Designing a nanobody against a mycobacterial excisionase family protein

The target is an excisionase family DNA-binding protein from Mycobacteriaceae: MANTWLMATEAADHAKVSTWTIREAVKQGELPAYAVGRSGRQYRLRVQDVDDWMMSRAWEPEWARPQNL

The starting nanobody, numbered sequentially along its chain: EVQLVESGGGTVQPGGSLRLSCEVSGTSFTLITSGWDRQAPGKQRELVATINRRGNIHYADSVKGRFAISRDKDKNTVYLEMNNLKPEDTAVYYCDVIIDLEDDDDLRFSWGQGTQVTVSS

A model of the two together, with the target as the first chain:
Amino acid sequence: MANTWLMATEAADHAKVSTWTIREAVKQGELPAYAVGRSGRQYRLRVQDVDDWMMSRAWEPEWARPQNL
Amino acid sequence: EVQLVESGGGTVQPGGSLRLSCEVSGTSFTLITSGWDRQAPGKQRELVATINRRGNIHYADSVKGRFAISRDKDKNTVYLEMNNLKPEDTAVYYCDVIIDLEDDDDLRFSWGQGTQVTVSS
Repeated sequence: MANTWLMATEAADHAKVSTWTIREAVKQGELPAYAVGRSGRQYRLRVQDVDDWMMSRAWEPEWARPQNL
Repeated sequence: EVQLVESGGGTVQPGGSLRLSCEVSGTSFTLITSGWDRQAPGKQRELVATINRRGNIHYADSVKGRFAISRDKDKNTVYLEMNNLKPEDTAVYYCDVIIDLEDDDDLRFSWGQGTQVTVSS
């Protein structure tokens, strides 16, 4: 079972989007990413940030946003 | 390709303040995310703070309200203002970045050599 950190491919699987979509969201600054550890070429995403990103995609209907939960 | 130079570390008394700086230099890159992590002796390296190119900021719970991350886009420099420092903040602090190289489709991770912060009476 994974903890709160995801690789880009795992984030894509979690959100049911392409890895390209994840990388583009990171490049545009819409989806936070973290340089965790000493790996030379990889970054990580937090599951909560991916969930928040899916909920905060501004083009989605207002009913999809949590207001006071 | 890119180089990170950290500065601003040192020794302070509890309750004191320090400002860390990380200058990012190189050719043909875009700074996507920058941030700081730290490692105390005998402990695992932990995330401290990040800021992305849109200005979205994240802090570790242990530093919220005491640390402030910022950047100067004109100088490709990332700052960490550390206030109300405590002995448990003693660690080597590393500047970390995620960068986009203009002629590469993948994002790259890079980090600095670290700067020591010591909080002791």

All structures and binding changes here are computed predictions, not experimental observations.

Q: Do proline in place of the binder's Ile98 and methionine in place of Phe109, both in CDR3, improve predicted recognition of the target?

A: No, predicted recognition worsens. Neither the starting design nor this candidate can be placed reliably on the target, so contacts cannot explain the loss.

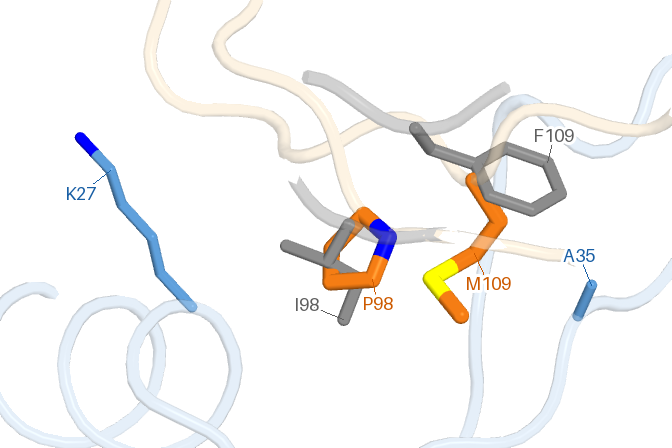
Methionine for Phe109 and proline for Ile98 near target Lys27 and Ala35, with the old binder overlaid on the new pose (old side chains gray, new orange, target residues blue). These views use one predicted model apiece and draw its polar contacts as dashes; a bond that most other predictions lack is treated as absent in the text.

Q: Do aspartate in place of Arg54 in CDR2 and alanine in place of Val97 in CDR3 push predicted affinity up or down?

A: Down. One substitution reverses a charge and the other trims a hydrophobic side chain, but with the pose still uncertain, neither can be singled out.

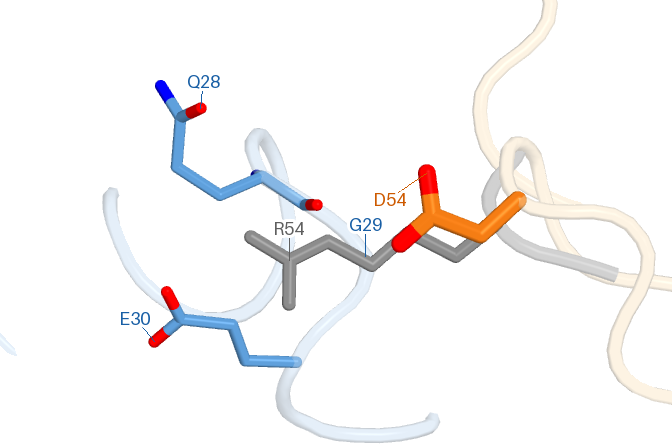
Aspartate in place of Arg54, with target Gln28, Gly29 and Glu30.

Q: Would a candidate with isoleucine in place of Thr33 in CDR1 and proline in place of Asp106 in CDR3 be expected to outcompete the best design so far?

A: No, plausibly it would lose. Again there is no dependable interface to interpret, and the starting design stays.

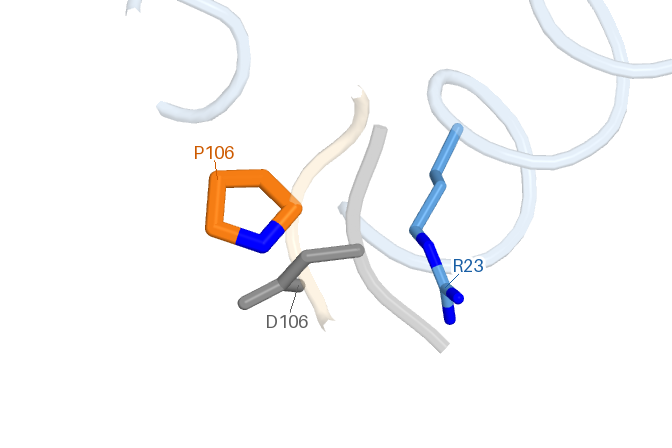
Proline in place of Asp106, with target Arg23.

Q: How is predicted binding affected by arginine in place of Asn56 in CDR2 and valine in place of Phe109?

A: Positively, and both are carried forward. A well-defined pose emerges, with Arg56 lying against the target's Pro32 and Val109 nestled among its Ala35, Arg41, Gln42 and Tyr43. The compact valine may fit where a phenyl ring cannot, though this candidate does not separate the two substitutions.

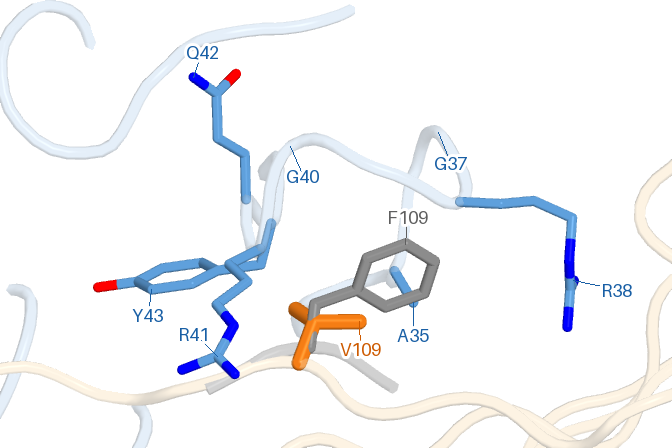
Valine in place of Phe109, with target residues including Ala35, Arg41, Gln42 and Tyr43.

Q: Relative to the best design so far, would histidine in place of Arg54 and threonine in place of Val109 be expected to raise or lower binding?

A: Lower it, most likely, and the pose becomes uncertain. Arg54 forms a salt bridge with the target's Glu30 and a hydrogen bond to its Gln28 backbone; histidine is shorter and mostly uncharged. Threonine keeps valine's shape but puts a hydroxyl against the target's Ala35 and Tyr43. Either change could be responsible.

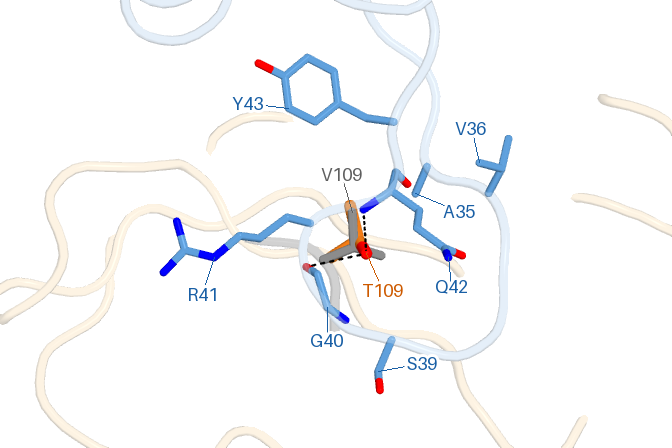
Threonine in place of Val109, with target residues including Ala35, Gly40 and Tyr43.

Q: Could arginine in place of Leu107 in CDR3, with threonine in place of Val109, give a tighter modelled hold on the target?

A: No, a looser hold is predicted, with no reliable placement. Leu107 rests against the target's Val26 and Tyr43, a hydrophobic surface that probably suits a charged group poorly. Threonine at 109 is again present, so the blame cannot be divided.

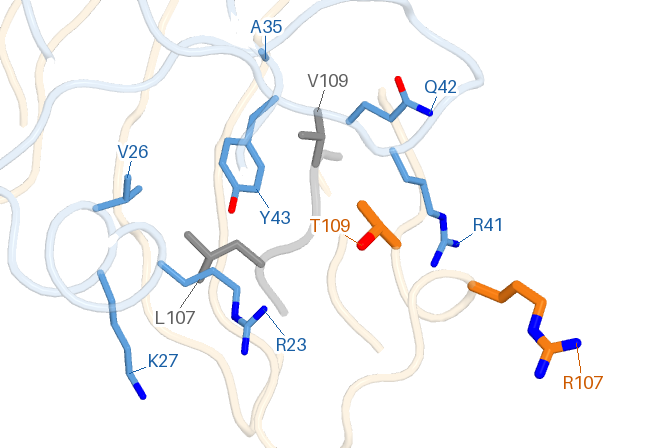
Arginine for Leu107 and threonine for Val109, overlaid on the earlier design's pose, with target residues including Val26, Ala35 and Tyr43.

Q: Do asparagines in place of both Arg54 and Leu107 improve predicted recognition?

A: No, predicted recognition worsens and the pose loses definition. A neutral amide cannot reproduce Arg54's salt bridge to the target's Glu30, and it is a polar replacement for the leucine covering target Val26 and Tyr43. Either loss might matter.

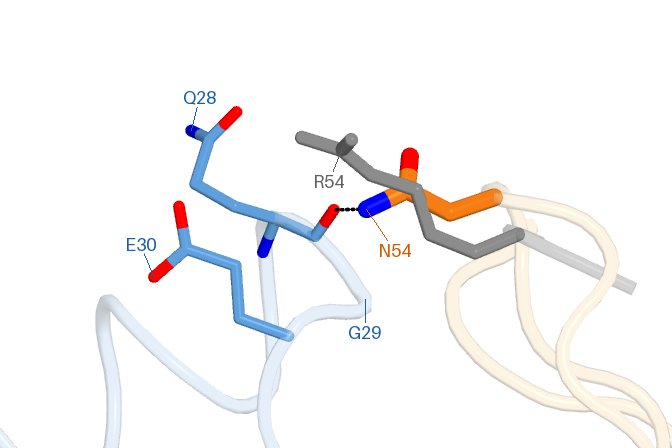
Asparagine in place of Arg54, with target Gln28, Gly29 and Glu30.

Q: Do isoleucine in place of Arg53 in CDR2 and tryptophan in place of Asp96 in CDR3 move predicted affinity up or down?

A: Up, and both join the best design so far. Arg53's hydrogen bond to the target's Lys27 backbone goes, and isoleucine only grazes that stretch. Where Asp96 meets just the target's Ala35, tryptophan covers both Tyr34 and Ala35, and the binder's Trp111 now reaches Ala35 too. Replacing a charge with an aromatic ring on this nonpolar patch is a plausible source of the gain, though it is not tested alone.

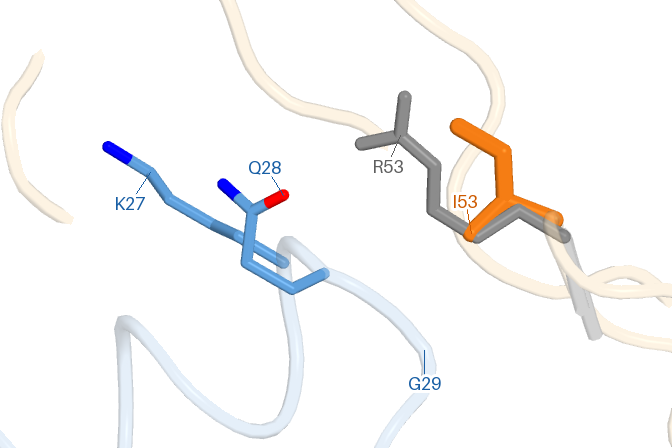
Isoleucine in place of Arg53, with target Lys27, Gln28 and Gly29.

Q: Would a candidate with arginine in place of Thr50 in CDR2 be expected to beat the best design so far?

A: No, it is predicted to lose by a wide margin. Thr50 sits against the target's Tyr34, and arginine touches both Tyr34 and Pro32, so the contacts alone do not explain the drop. A long, charged side chain may be costly to accommodate there.

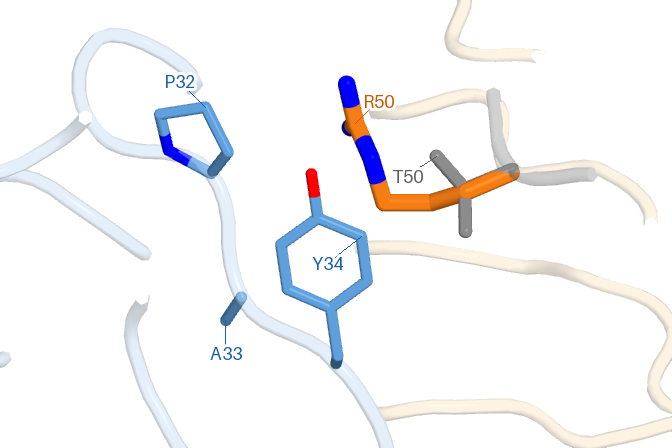
Arginine in place of Thr50, with target Pro32, Ala33 and Tyr34.

Q: How does predicted binding respond to lysine in place of Arg54 and threonine in place of Asp100 in CDR3?

A: It hardly changes, and neither substitution is kept. Lysine stays against the target's Gln28 and Gly29 but loses the backbone hydrogen bond and the salt bridge to Glu30. Threonine still touches target Lys27, without aspartate's salt bridge. Meanwhile, the binder's Asp105 pairs with Lys27 and its Trp111 hydrogen-bonds to the target's Gly40 backbone, which may compensate.

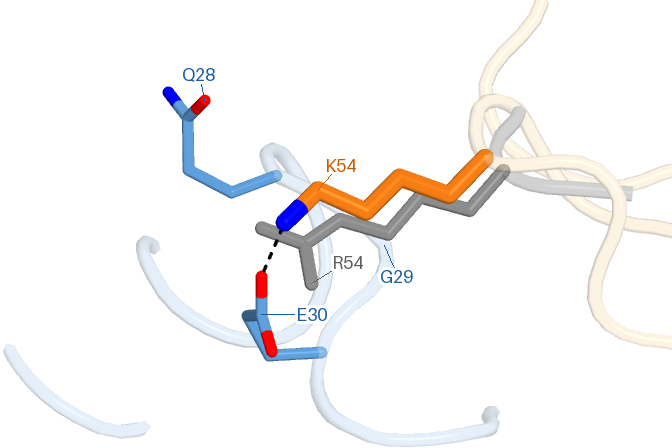
Lysine in place of Arg54, with target Gln28, Gly29 and Glu30.

Q: Would tyrosine in place of Val109 be expected to raise or lower binding?

A: Lower it sharply, most likely, and the pose is no longer dependable. Val109 fits against the target's Ala35 and Tyr43, close enough for a hydrogen bond between its backbone and that of target Gly40. A large ring probably cannot share that tight space.

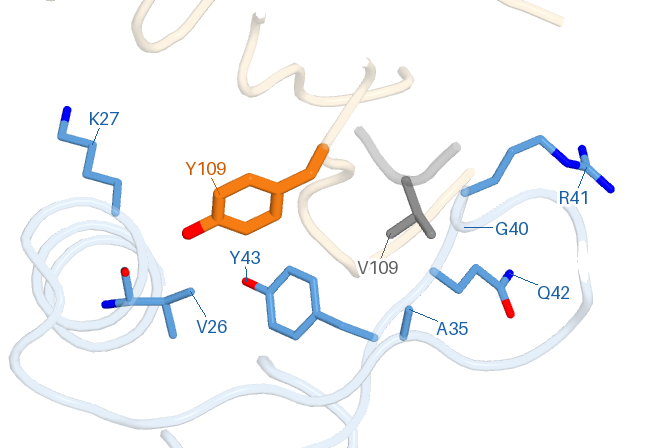
Tyrosine in place of Val109, with target residues including Ala35, Gly40 and Tyr43.

Q: Could tryptophan in place of Arg108 in CDR3 tighten the modelled hold?

A: Yes, a tighter hold is predicted, and tryptophan stays. Arg108 puts a positive charge near the target's Arg41, whereas tryptophan lies against Gly40 and Arg41, apparently trading repulsion for a favorable contact. The binder's Arg45 and Trp111 gain hydrogen bonds involving backbone at target Gly37 and Ser39, respectively. Its Asp106 also meets target Tyr43, while its Ile98 loses touch with that residue.

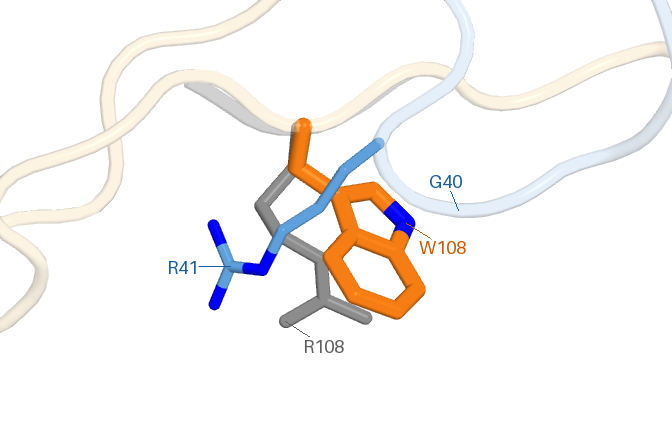
Tryptophan in place of Arg108, with target Gly40 and Arg41.

Q: Does phenylalanine in place of Val109 improve predicted recognition?

A: No, predicted recognition becomes much worse. Restoring the starting residue gives up the well-defined pose in which valine meets the target's Ala35, Gly40 and Tyr43. This isolates valine's advantage. Since phenylalanine lacks tyrosine's hydroxyl yet also fares badly, bulk is the likely problem with both.

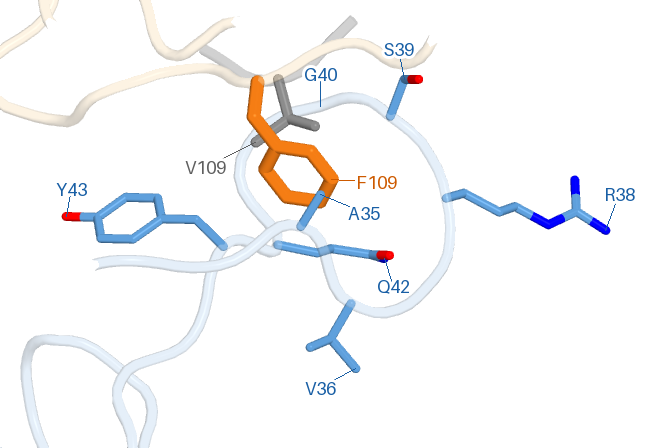
Phenylalanine in place of Val109, with target residues including Ala35, Gly40 and Tyr43.

Q: Do proline in place of Glu102 and glycine in place of Asp103, both in CDR3, send predicted affinity up or down?

A: Up, and both are retained. Neither position touches the target consistently, before or after, so contacts offer no explanation. Proline followed by glycine often favors a turn, which might help shape the loop; removing two charges from a very acidic stretch could also contribute.

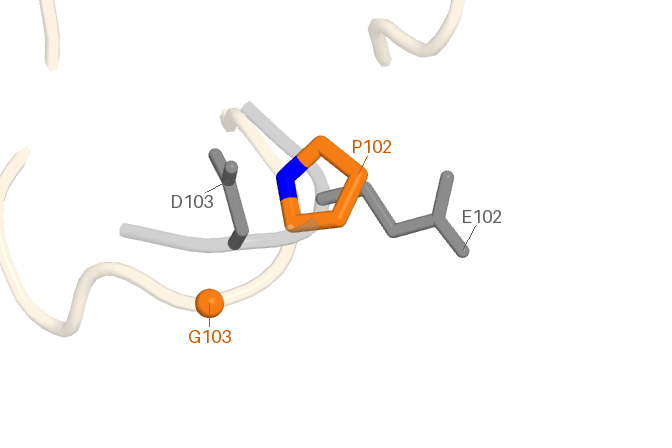
Proline for Glu102 and glycine for Asp103, with no target residue near enough to be drawn.

Q: Would a candidate with threonine in place of Trp108 be expected to outcompete the best design so far?

A: No, plausibly it would lose. Tryptophan covers the target's Gly40 and Arg41, while threonine only brushes Arg41. Binder Val109 picks up contact with Arg41 as Asp106 loses it, and the hydrogen bonds from binder Arg45 to target Gly37 and from Val109 to Gly40 disappear. Threonine is uncharged too, so tryptophan's broad ring seems to offer more than relief from repulsion.

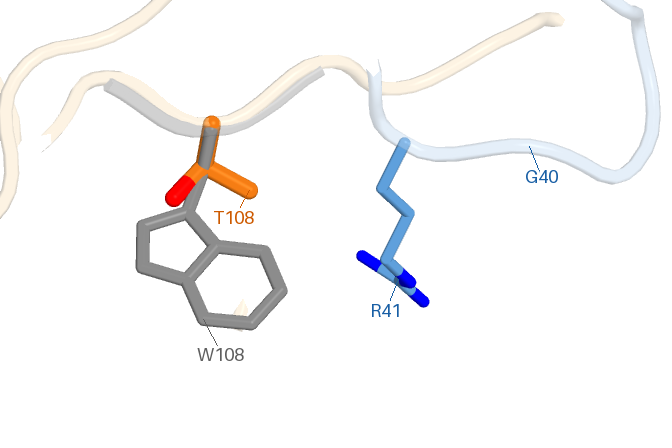
Threonine in place of Trp108, with target Gly40 and Arg41.

Q: How is predicted binding affected by arginine in place of His58 in CDR2 and proline in place of Ile98?

A: Very negatively, and the placement becomes unreliable. His58 only skims the target's Tyr34 and Arg46, so arginine could bring like charges together. Ile98 lies against target Ala33 and Tyr34, and proline could both reduce that contact and distort CDR3. Their separate effects are unknown.

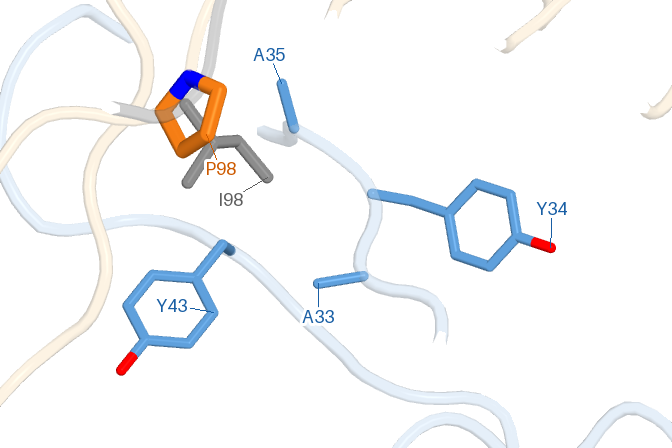
Proline in place of Ile98, overlaid on the earlier design's pose, with target Ala33, Tyr34, Ala35 and Tyr43.

Q: Would valine in place of Ile98 be expected to raise or lower binding?

A: Lower it, most likely. Isoleucine presses against the target's Ala33 and Tyr34; valine, one carbon smaller, loses Tyr34 and only lightly meets Ala33 and Ala35. The extra reach appears to matter.

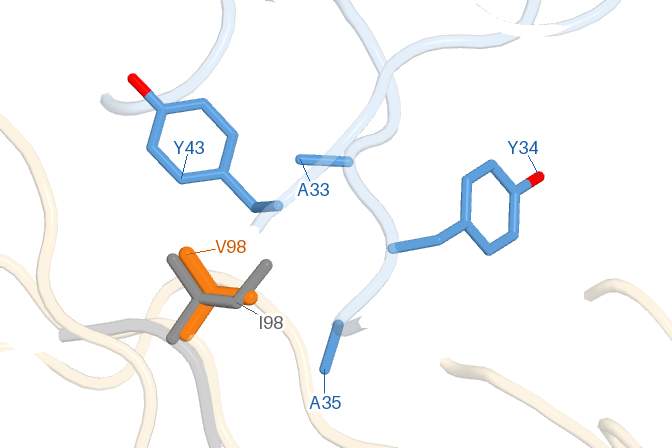
Valine in place of Ile98, with target Ala33, Tyr34, Ala35 and Tyr43.

The best design overall carries the substitutions Ile53, Arg56, Trp96, Pro102, Gly103, Trp108 and Val109. It has a well-defined modelled interface and is predicted to bind far better than the starting nanobody.

Its sequence is: EVQLVESGGGTVQPGGSLRLSCEVSGTSFTLITSGWDRQAPGKQRELVATINIRGRIHYADSVKGRFAISRDKDKNTVYLEMNNLKPEDTAVYYCWVIIDLPGDDDLWVSWGQGTQVTVSS

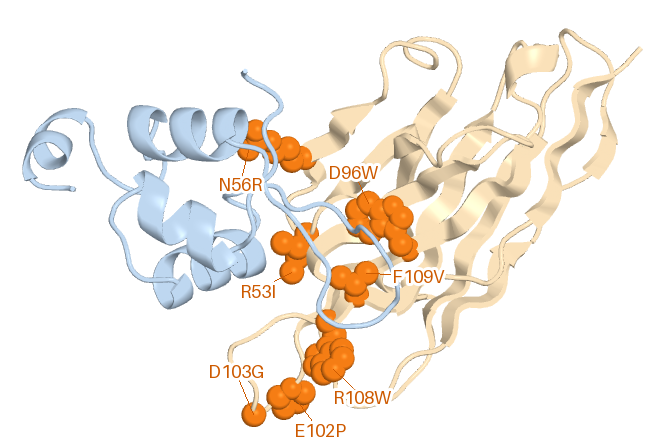
The whole final complex, with the target pale blue, the binder pale orange and side chains that differ from the start as orange spheres.

The predictions favor a binder that covers the target's Val26, Ala33, Tyr34, Ala35 and Tyr43 with well-fitted hydrophobic side chains. Single substitutions support compact valine at binder position 109, isoleucine's reach at 98, and tryptophan at 108, against target Gly40 and Arg41. Trp96 and Leu107 complete this surface, though their evidence comes from paired changes.

Around it, binder Asp100, Asp104 and Asp106 form modelled salt bridges with target Lys27, Arg41 and Arg23, respectively, and binder Arg54 pairs with target Glu30, although the bridges at 54 and 100 appear replaceable. Binder Arg45, Val109 and Trp111 hydrogen-bond along the target's Gly37 to Gly40 loop. Away from the target, Pro102 and Gly103 are favored together.

The predictions argue against aromatic rings at binder position 109, arginine at 50 or 108, and smaller side chains at 98 or 108. More tentatively, they disfavor polar residues at 107 and 109 and proline at 98.